Designing a minibinder against a Methylobacterium phasin

The target is a phasin protein from Methylobacterium sp. yr668, possibly just one domain of it.

Target sequence: MEMSPDLVMDGLRGLAAVLSIGSSVKNLSQKNQLQPAQALEKFKETATPEQLKQLQDPQVVQSTIGMMVITQRLLSQLADEADKCERTYIEARGRAKTDRALDEAKEKAQKCMCRVLRDIRGHNNGNLPGQIFEDWWDAYQCP

Starting binder sequence: RKRRLRRFIEREIESAQEILRSGDPDDPAVTAATLAYIIFLLSLLELLEEADDDDDDEIERIRFRLVFAYFRARRFLRRRRRRRRRR

Modelled complex:
Amino acid sequence: MEMSPDLVMDGLRGLAAVLSIGSSVKNLSQKNQLQPAQALEKFKETATPEQLKQLQDPQVVQSTIGMMVITQRLLSQLADEADKCERTYIEARGRAKTDRALDEAKEKAQKCMCRVLRDIRGHNNGNLPGQIFEDWWDAYQCP
Amino acid sequence: RKRRLRRFIEREIESAQEILRSGDPDDPAVTAATLAYIIFLLSLLELLEEADDDDDDEIERIRFRLVFAYFRARRFLRRRRRRRRRR
Repeated sequence: MEMSPDLVMDGLRGLAAVLSIGSSVKNLSQKNQLQPAQALEKFKETATPEQLKQLQDPQVVQSTIGMMVITQRLLSQLADEADKCERTYIEARGRAKTDRALDEAKEKAQKCMCRVLRDIRGHNNGNLPGQIFEDWWDAYQCP
Repeated sequence: RKRRLRRFIEREIESAQEILRSGDPDDPAVTAATLAYIIFLLSLLELLEEADDDDDDEIERIRFRLVFAYFRARRFLRRRRRRRRRR
């Protein structure tokens, strides 16, 4: 929880890499097409006897798959939103001819990404879901 | 790094398996949420093992997915236990 100066600098570099996370998470999701039913069947290969007994209940199976699908879709949506924020910023920065226009592009990117972070917070009952997201919030200077 | 993240995921899998083992599992929603979490963690562990040790971007993307899923699962489980207690 406490961070040394070196760990903070590493975290900021990690956040810079995460700024391109939208397209990278999208590519990873497409490359790693987790088929929830297939992942469940693979899990059965290492499941305990108690877990296998629970998986005999069709309601448990259907709910497990449903929660996996919802989680994957939510992550994909958030990645798409972050990717859009980044693409819009790159376009606006490329057209900026003055320091004022550049500052406006940065401010719009900040607001765009902070909306993504607020959406994440909303899905977690009003709280950011860990230090990585708190670091993002701070890096983008979200109000 | 990669080794630290792997150990955290492994501890979380064991902790989630203990919840299934020691819980009173007449609540299928708790069972399903816990199983979905375990399976998601196993998928992340597989992705982490495939990542190059020096691919910091990939390791951080896996960490992002882990942190999101971890807090979502824990909040769901805490809400289900509070509703049962209020009955």

The 87-residue minibinder sits on the target mainly through its second and third helices. Helix 2 lays Leu35, Ile38, Ile39 and Leu42 around the target's Phe43. Helix 3 sets Phe64 and Phe68 against a nonpolar surface that includes the target's Leu75, Leu78 and Trp136. Every structure here, and every gain, loss or tie, is computed rather than measured. Each trial starts from the best design so far, and all substitutions are in the binder.

Problem 1. What does I39L do in helix 2?

Solution. Predicted affinity is lower. Ile39 rests against the target's Ala39, Leu40, Phe43 and Met68, but with leucine the complex cannot be placed reliably. The two side chains are equal in size, so branching may matter here. Ile39 stays.

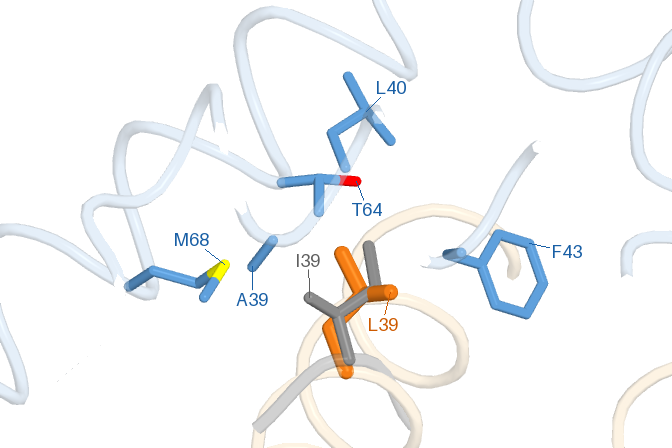
I39L near target Leu40, Phe43 and Met68, with the old side chain gray, the new one orange and target residues blue. The close-ups each come from a single predicted structure, whose polar contacts are dashed; the text follows the consensus of the predictions, so the two can differ.

Problem 2. How does E60R+R75Q, in helix 3, compare?

Solution. It ranks about the same and is not kept. Arg60 gives up the glutamate's contact with target Val18, while Gln75 hydrogen-bonds to target Asn125, which the arginine only grazed. These changes may cancel, or both may matter little.

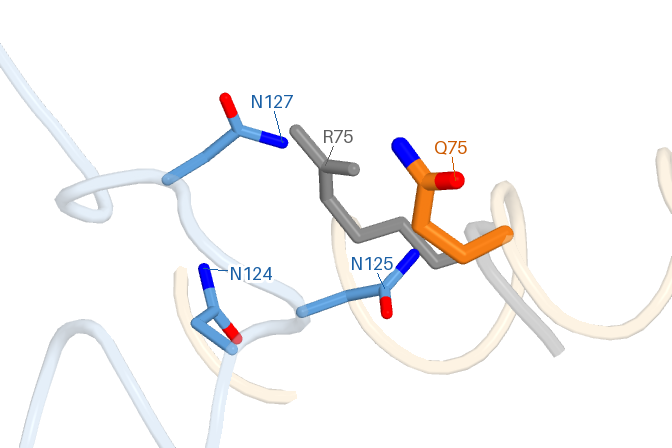
R75Q beside target Asn124, Asn125 and Asn127.

Problem 3. Does F76M in helix 3 make a difference?

Solution. It is predicted to be harmless, but no improvement. Phe76 lies against target Met67, which methionine hardly reaches, suggesting that this contact contributes little. Phe76 stays.

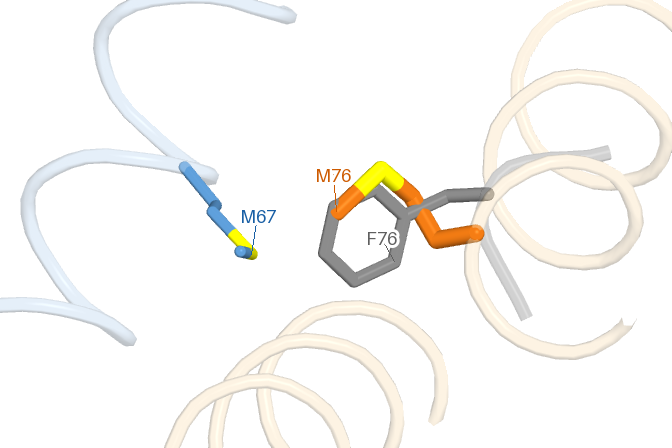
F76M beside target Met67.

Problem 4. What follows from I38V+R61K, in helices 2 and 3?

Solution. The pair ranks better and is carried forward. Val38 keeps isoleucine's contact with target Phe43. Arg61 lay against target Ile21 and Ser24, whereas Lys61 only brushes Ser20. The contacts do not explain the gain, and neither substitution can be credited alone.

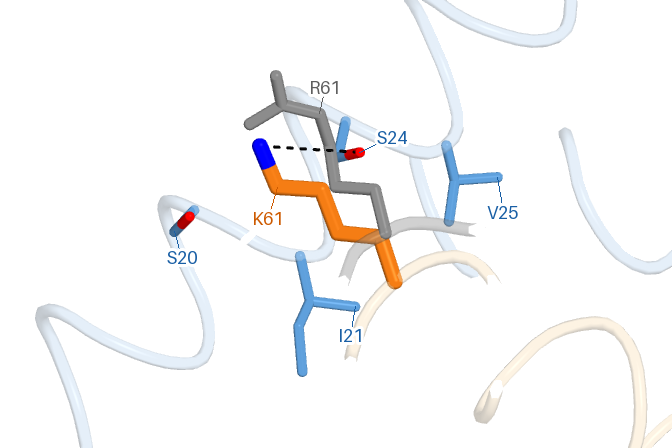
R61K near target Ser20, Ile21 and Ser24.

Problem 5. What happens with F71G in helix 3?

Solution. Predicted affinity is higher, and Gly71 is kept. Phe71 by now leans on target Asn124, which glycine scarcely touches. Elsewhere, binder Phe8 meets target Pro129 and Ile132, and binder Glu60 hydrogen-bonds to target Trp136. Removing a bulky ring may let this region settle more closely, despite glycine's usual cost to a helix.

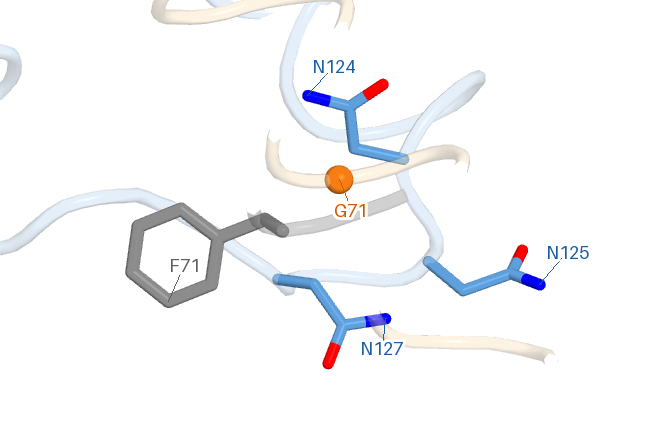
F71G beside target Asn124, Asn125 and Asn127.

Problem 6. How does E46F+R63K, in helices 2 and 3, fare?

Solution. Predicted affinity is about unchanged, and the pair is set aside. Phe46 loses the glutamate's salt bridge to target Lys42 and finds no lasting partner. Lys63 still lies against target Ile132 and Trp136, without arginine's hydrogen bond to the Ile132 backbone. Neither polar link seems essential.

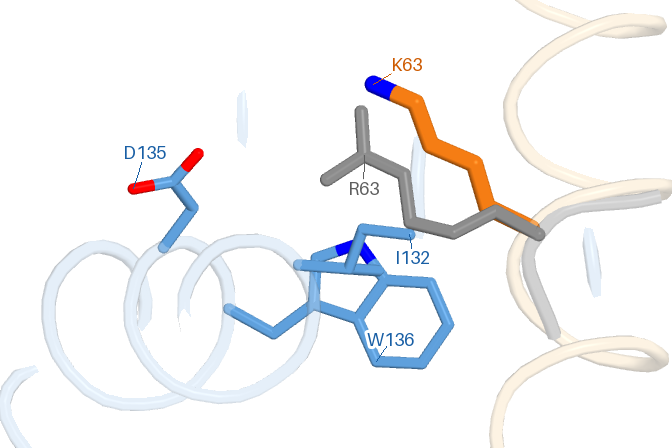
R63K near target Ile132, Asp135 and Trp136.

Problem 7. What is the effect of L35Y in helix 2?

Solution. It is predicted to be helpful and joins the best design so far. Leucine touches target Phe43 and Leu55. Tyrosine keeps both, reaches Gln51 and Val60, and hydrogen-bonds to Gln54. Binder Gln17 also gains a hydrogen bond to target Gln51. A ring with a polar tip plausibly suits this patch, where nonpolar residues meet glutamines.

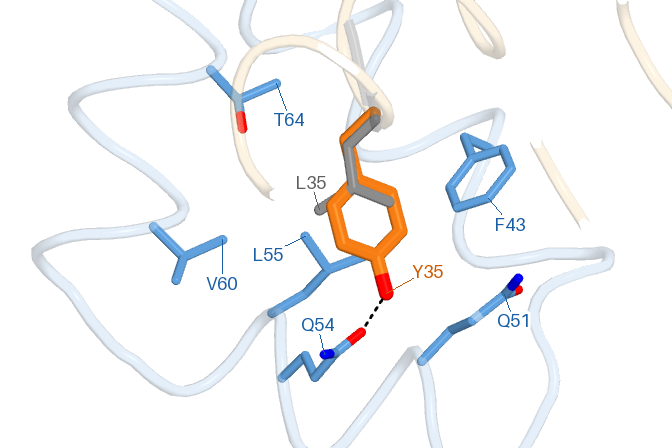
L35Y among target Phe43, Gln51, Gln54, Leu55 and Val60.

Problem 8. Where does Y35W+R74H, in helices 2 and 3, rank?

Solution. It ranks worse and is dropped. Trp35 retains most of tyrosine's contacts but trades target Val60 for Thr64, and binder Gln17 loses its bond to target Gln51. His74 touches target Asn127 as arginine did. This trial alone cannot divide the blame.

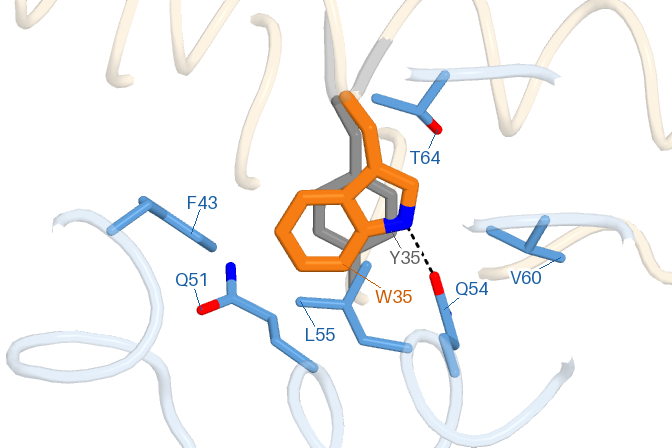
Y35W among target Phe43, Gln54, Val60 and Thr64.

Problem 9. What does F64T do in helix 3?

Solution. Predicted affinity is far lower. Phe64 nestles among target Ile21, Val25, Leu75, Leu78, Ile120 and Trp136, and with threonine no dependable binding arrangement emerges. A small, polar side chain probably leaves this hydrophobic pocket unfilled. Phe64 stays.

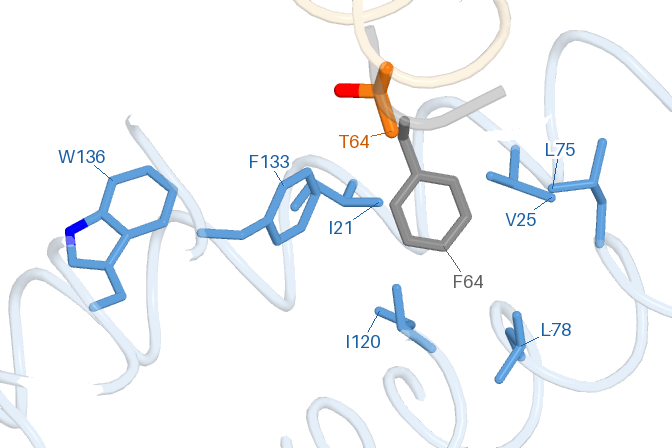
F64T among target Ile21, Val25, Leu75, Leu78, Ile120 and Trp136.

Problem 10. How does Y35W fare on its own?

Solution. It ranks far worse, so Tyr35 stays. Tryptophan again hydrogen-bonds to target Gln54 and swaps Val60 for Thr64, and binder Gln17 again loses target Gln51. The larger ring may fit awkwardly despite its similar contacts. It could account for the loss in trial 8, where R74H may have softened the effect.

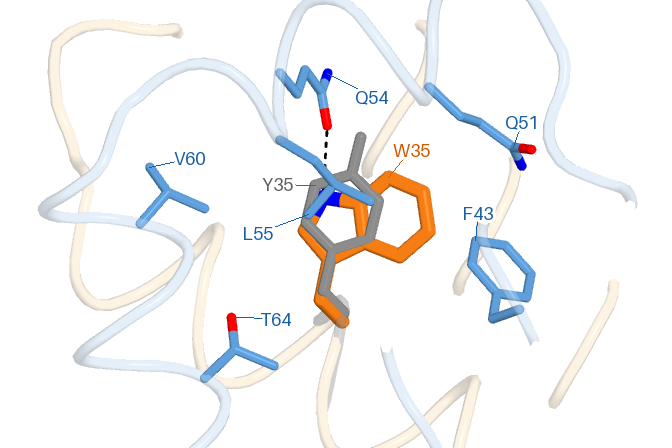
Y35W among target Phe43, Gln51, Gln54, Val60 and Thr64.

Problem 11. What comes of E60K in helix 3?

Solution. The charge reversal is predicted to be harmless, without earning a place. Glu60 touches target Ile21 and hydrogen-bonds to Trp136, whereas lysine holds no consistent contact. The binder shifts, bringing its Phe64 against target Val18, Leu19 and Phe133, which may compensate. As in trial 2, the glutamate looks replaceable.

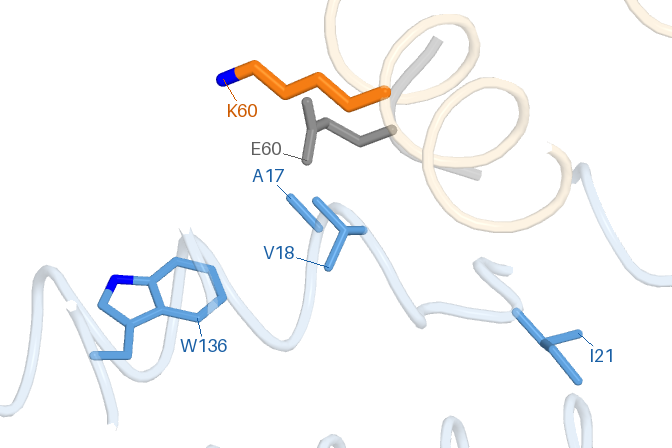
E60K near target Val18, Ile21 and Trp136.

Problem 12. How does A29L+F40M, both in helix 2, compare?

Solution. Predicted affinity is far higher, and both substitutions are kept. Phe40 only skims target Leu75, while Met40 settles against Met68 and Thr71. Leu29, like alanine, makes only glancing contact, near target Ser63 and Met67. Binder Phe64 and Phe68 also reach target Ala79 and Ile120, respectively. Flexible methionine may fit better than a rigid ring, but neither substitution is tested alone.

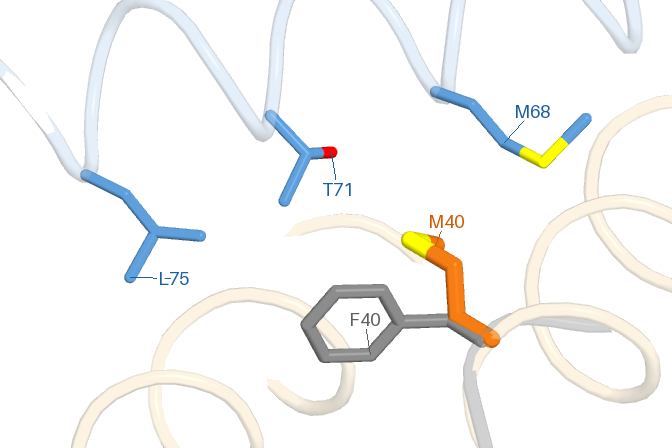
F40M near target Met68, Thr71 and Leu75.

Problem 13. What does M40Q+Y70D, in helices 2 and 3, do?

Solution. The pair is predicted to be very harmful and is discarded. Gln40 keeps methionine's contacts with target Met68 and Thr71 but is more polar. Asp70 loses tyrosine's hold on the target loop at Asn127, Leu128 and Pro129. Either loss of nonpolar surface could be responsible.

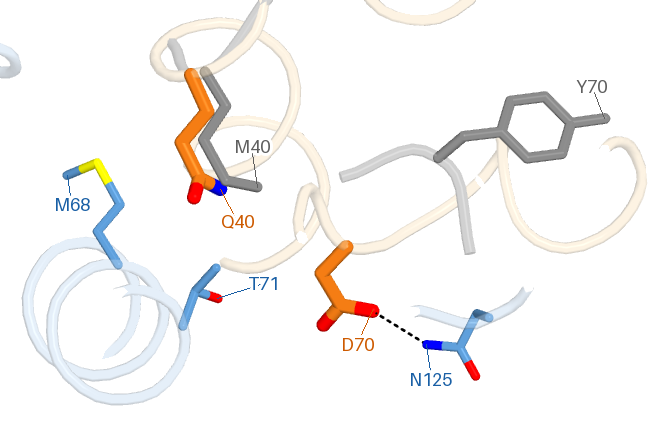
M40Q+Y70D near target Met68, Thr71 and Asn125, with the old binder laid onto the new pose.

Problem 14. What is the effect of F8Y in helix 1?

Solution. It ranks far worse, and Phe8 stays. Phenylalanine rests on target Pro129 and Ile132, but tyrosine makes no stable contact, and binder Leu5 also lets go of Ile132. The added hydroxyl probably lacks room or a partner on this nonpolar patch.

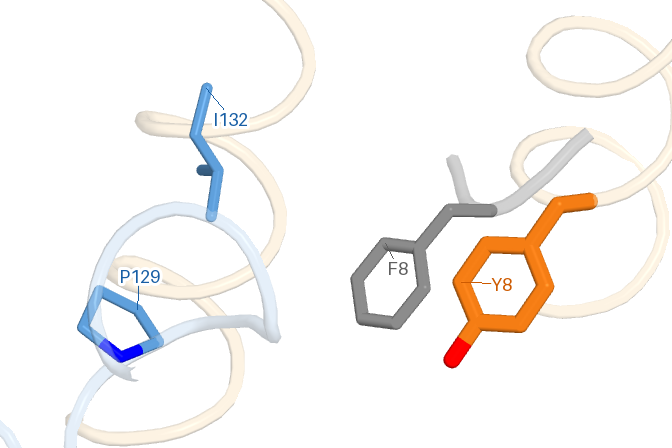
F8Y near target Pro129 and Ile132.

Problem 15. How does V67I+R74I, in helix 3, fare?

Solution. Predicted affinity is lower, so neither is kept. Ile67 retains valine's contacts with target Pro129 and Trp136 and adds Ile132 and Phe133, but the backbone hydrogen bond to Asn124 disappears. Ile74 still touches target Asn127. Crowding at 67 or a nonpolar group beside the asparagine might explain the loss.

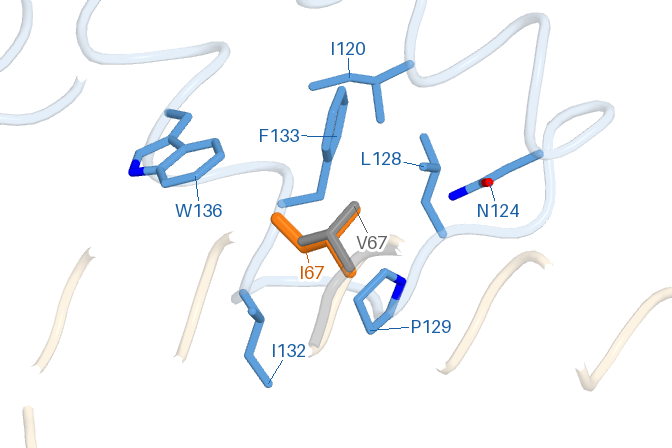
V67I near target Asn124, Pro129, Ile132, Phe133 and Trp136.

Problem 16. What follows from L29I+A36V in helix 2?

Solution. The pair ranks far worse and is dropped. Ile29 sits more firmly on target Met67, and Val36 extends alanine's contact with Thr64 to Met67 and Met68. However, binder Met40 loses target Met68, and binder Phe68 loses target Ile120. Added bulk may displace these neighbours, and both new residues favor a helix less, but their separate effects are unknown.

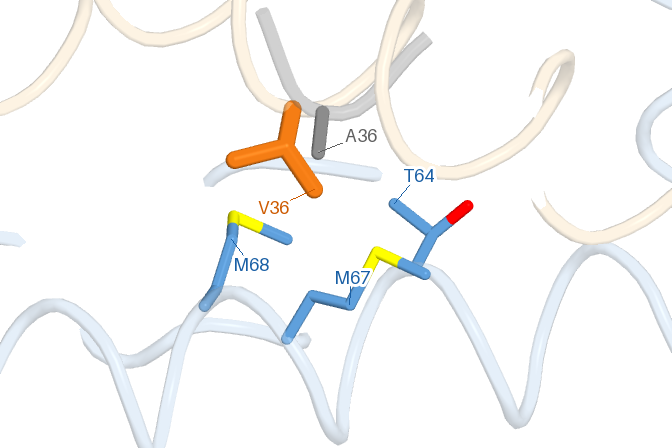
A36V beside target Thr64, Met67 and Met68.

The best design overall comes from trial 12 and carries A29L+L35Y+I38V+F40M+R61K+F71G. It ranks far better than the start, and its interface is predicted with confidence.

Final binder sequence: RKRRLRRFIEREIESAQEILRSGDPDDPLVTAATYAYVIMLLSLLELLEEADDDDDDEIEKIRFRLVFAYGRARRFLRRRRRRRRRR

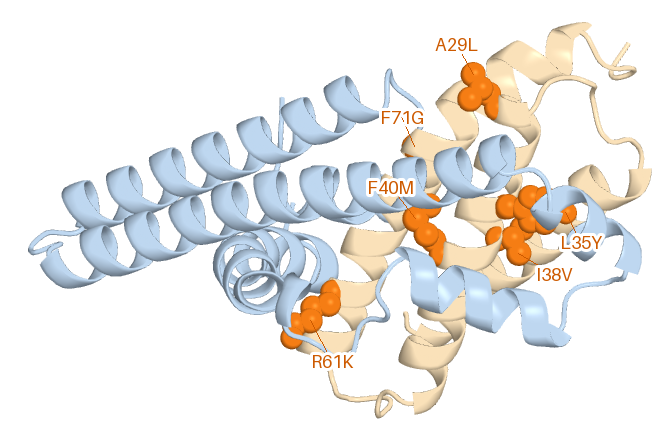
The whole final complex, with the target pale blue, the binder pale orange and the side chains that differ from the start as orange spheres.

The predictions favor closely fitted, mostly nonpolar anchors on this target. On the binder, these are the large ring of Phe64 in the pocket by target Leu75, Leu78 and Trp136, Ile39 against target Phe43 and Met68, and Phe8 on target Pro129 and Ile132. Binder position 35 prefers tyrosine, which combines packing with a hydrogen bond to target Gln54, and position 71 does better with glycine than phenylalanine. Paired trials support, less directly, flexible Met40, aromatic Tyr70 and small Ala36 and Val67.

The predictions argue against leucine at 39, threonine at 64, tryptophan at 35 and tyrosine at 8, while binder positions 46, 60, 63, 75 and 76 tolerate the changes tried. Extra contacts alone do not ensure higher predicted affinity, and the shape of each anchor appears to matter more.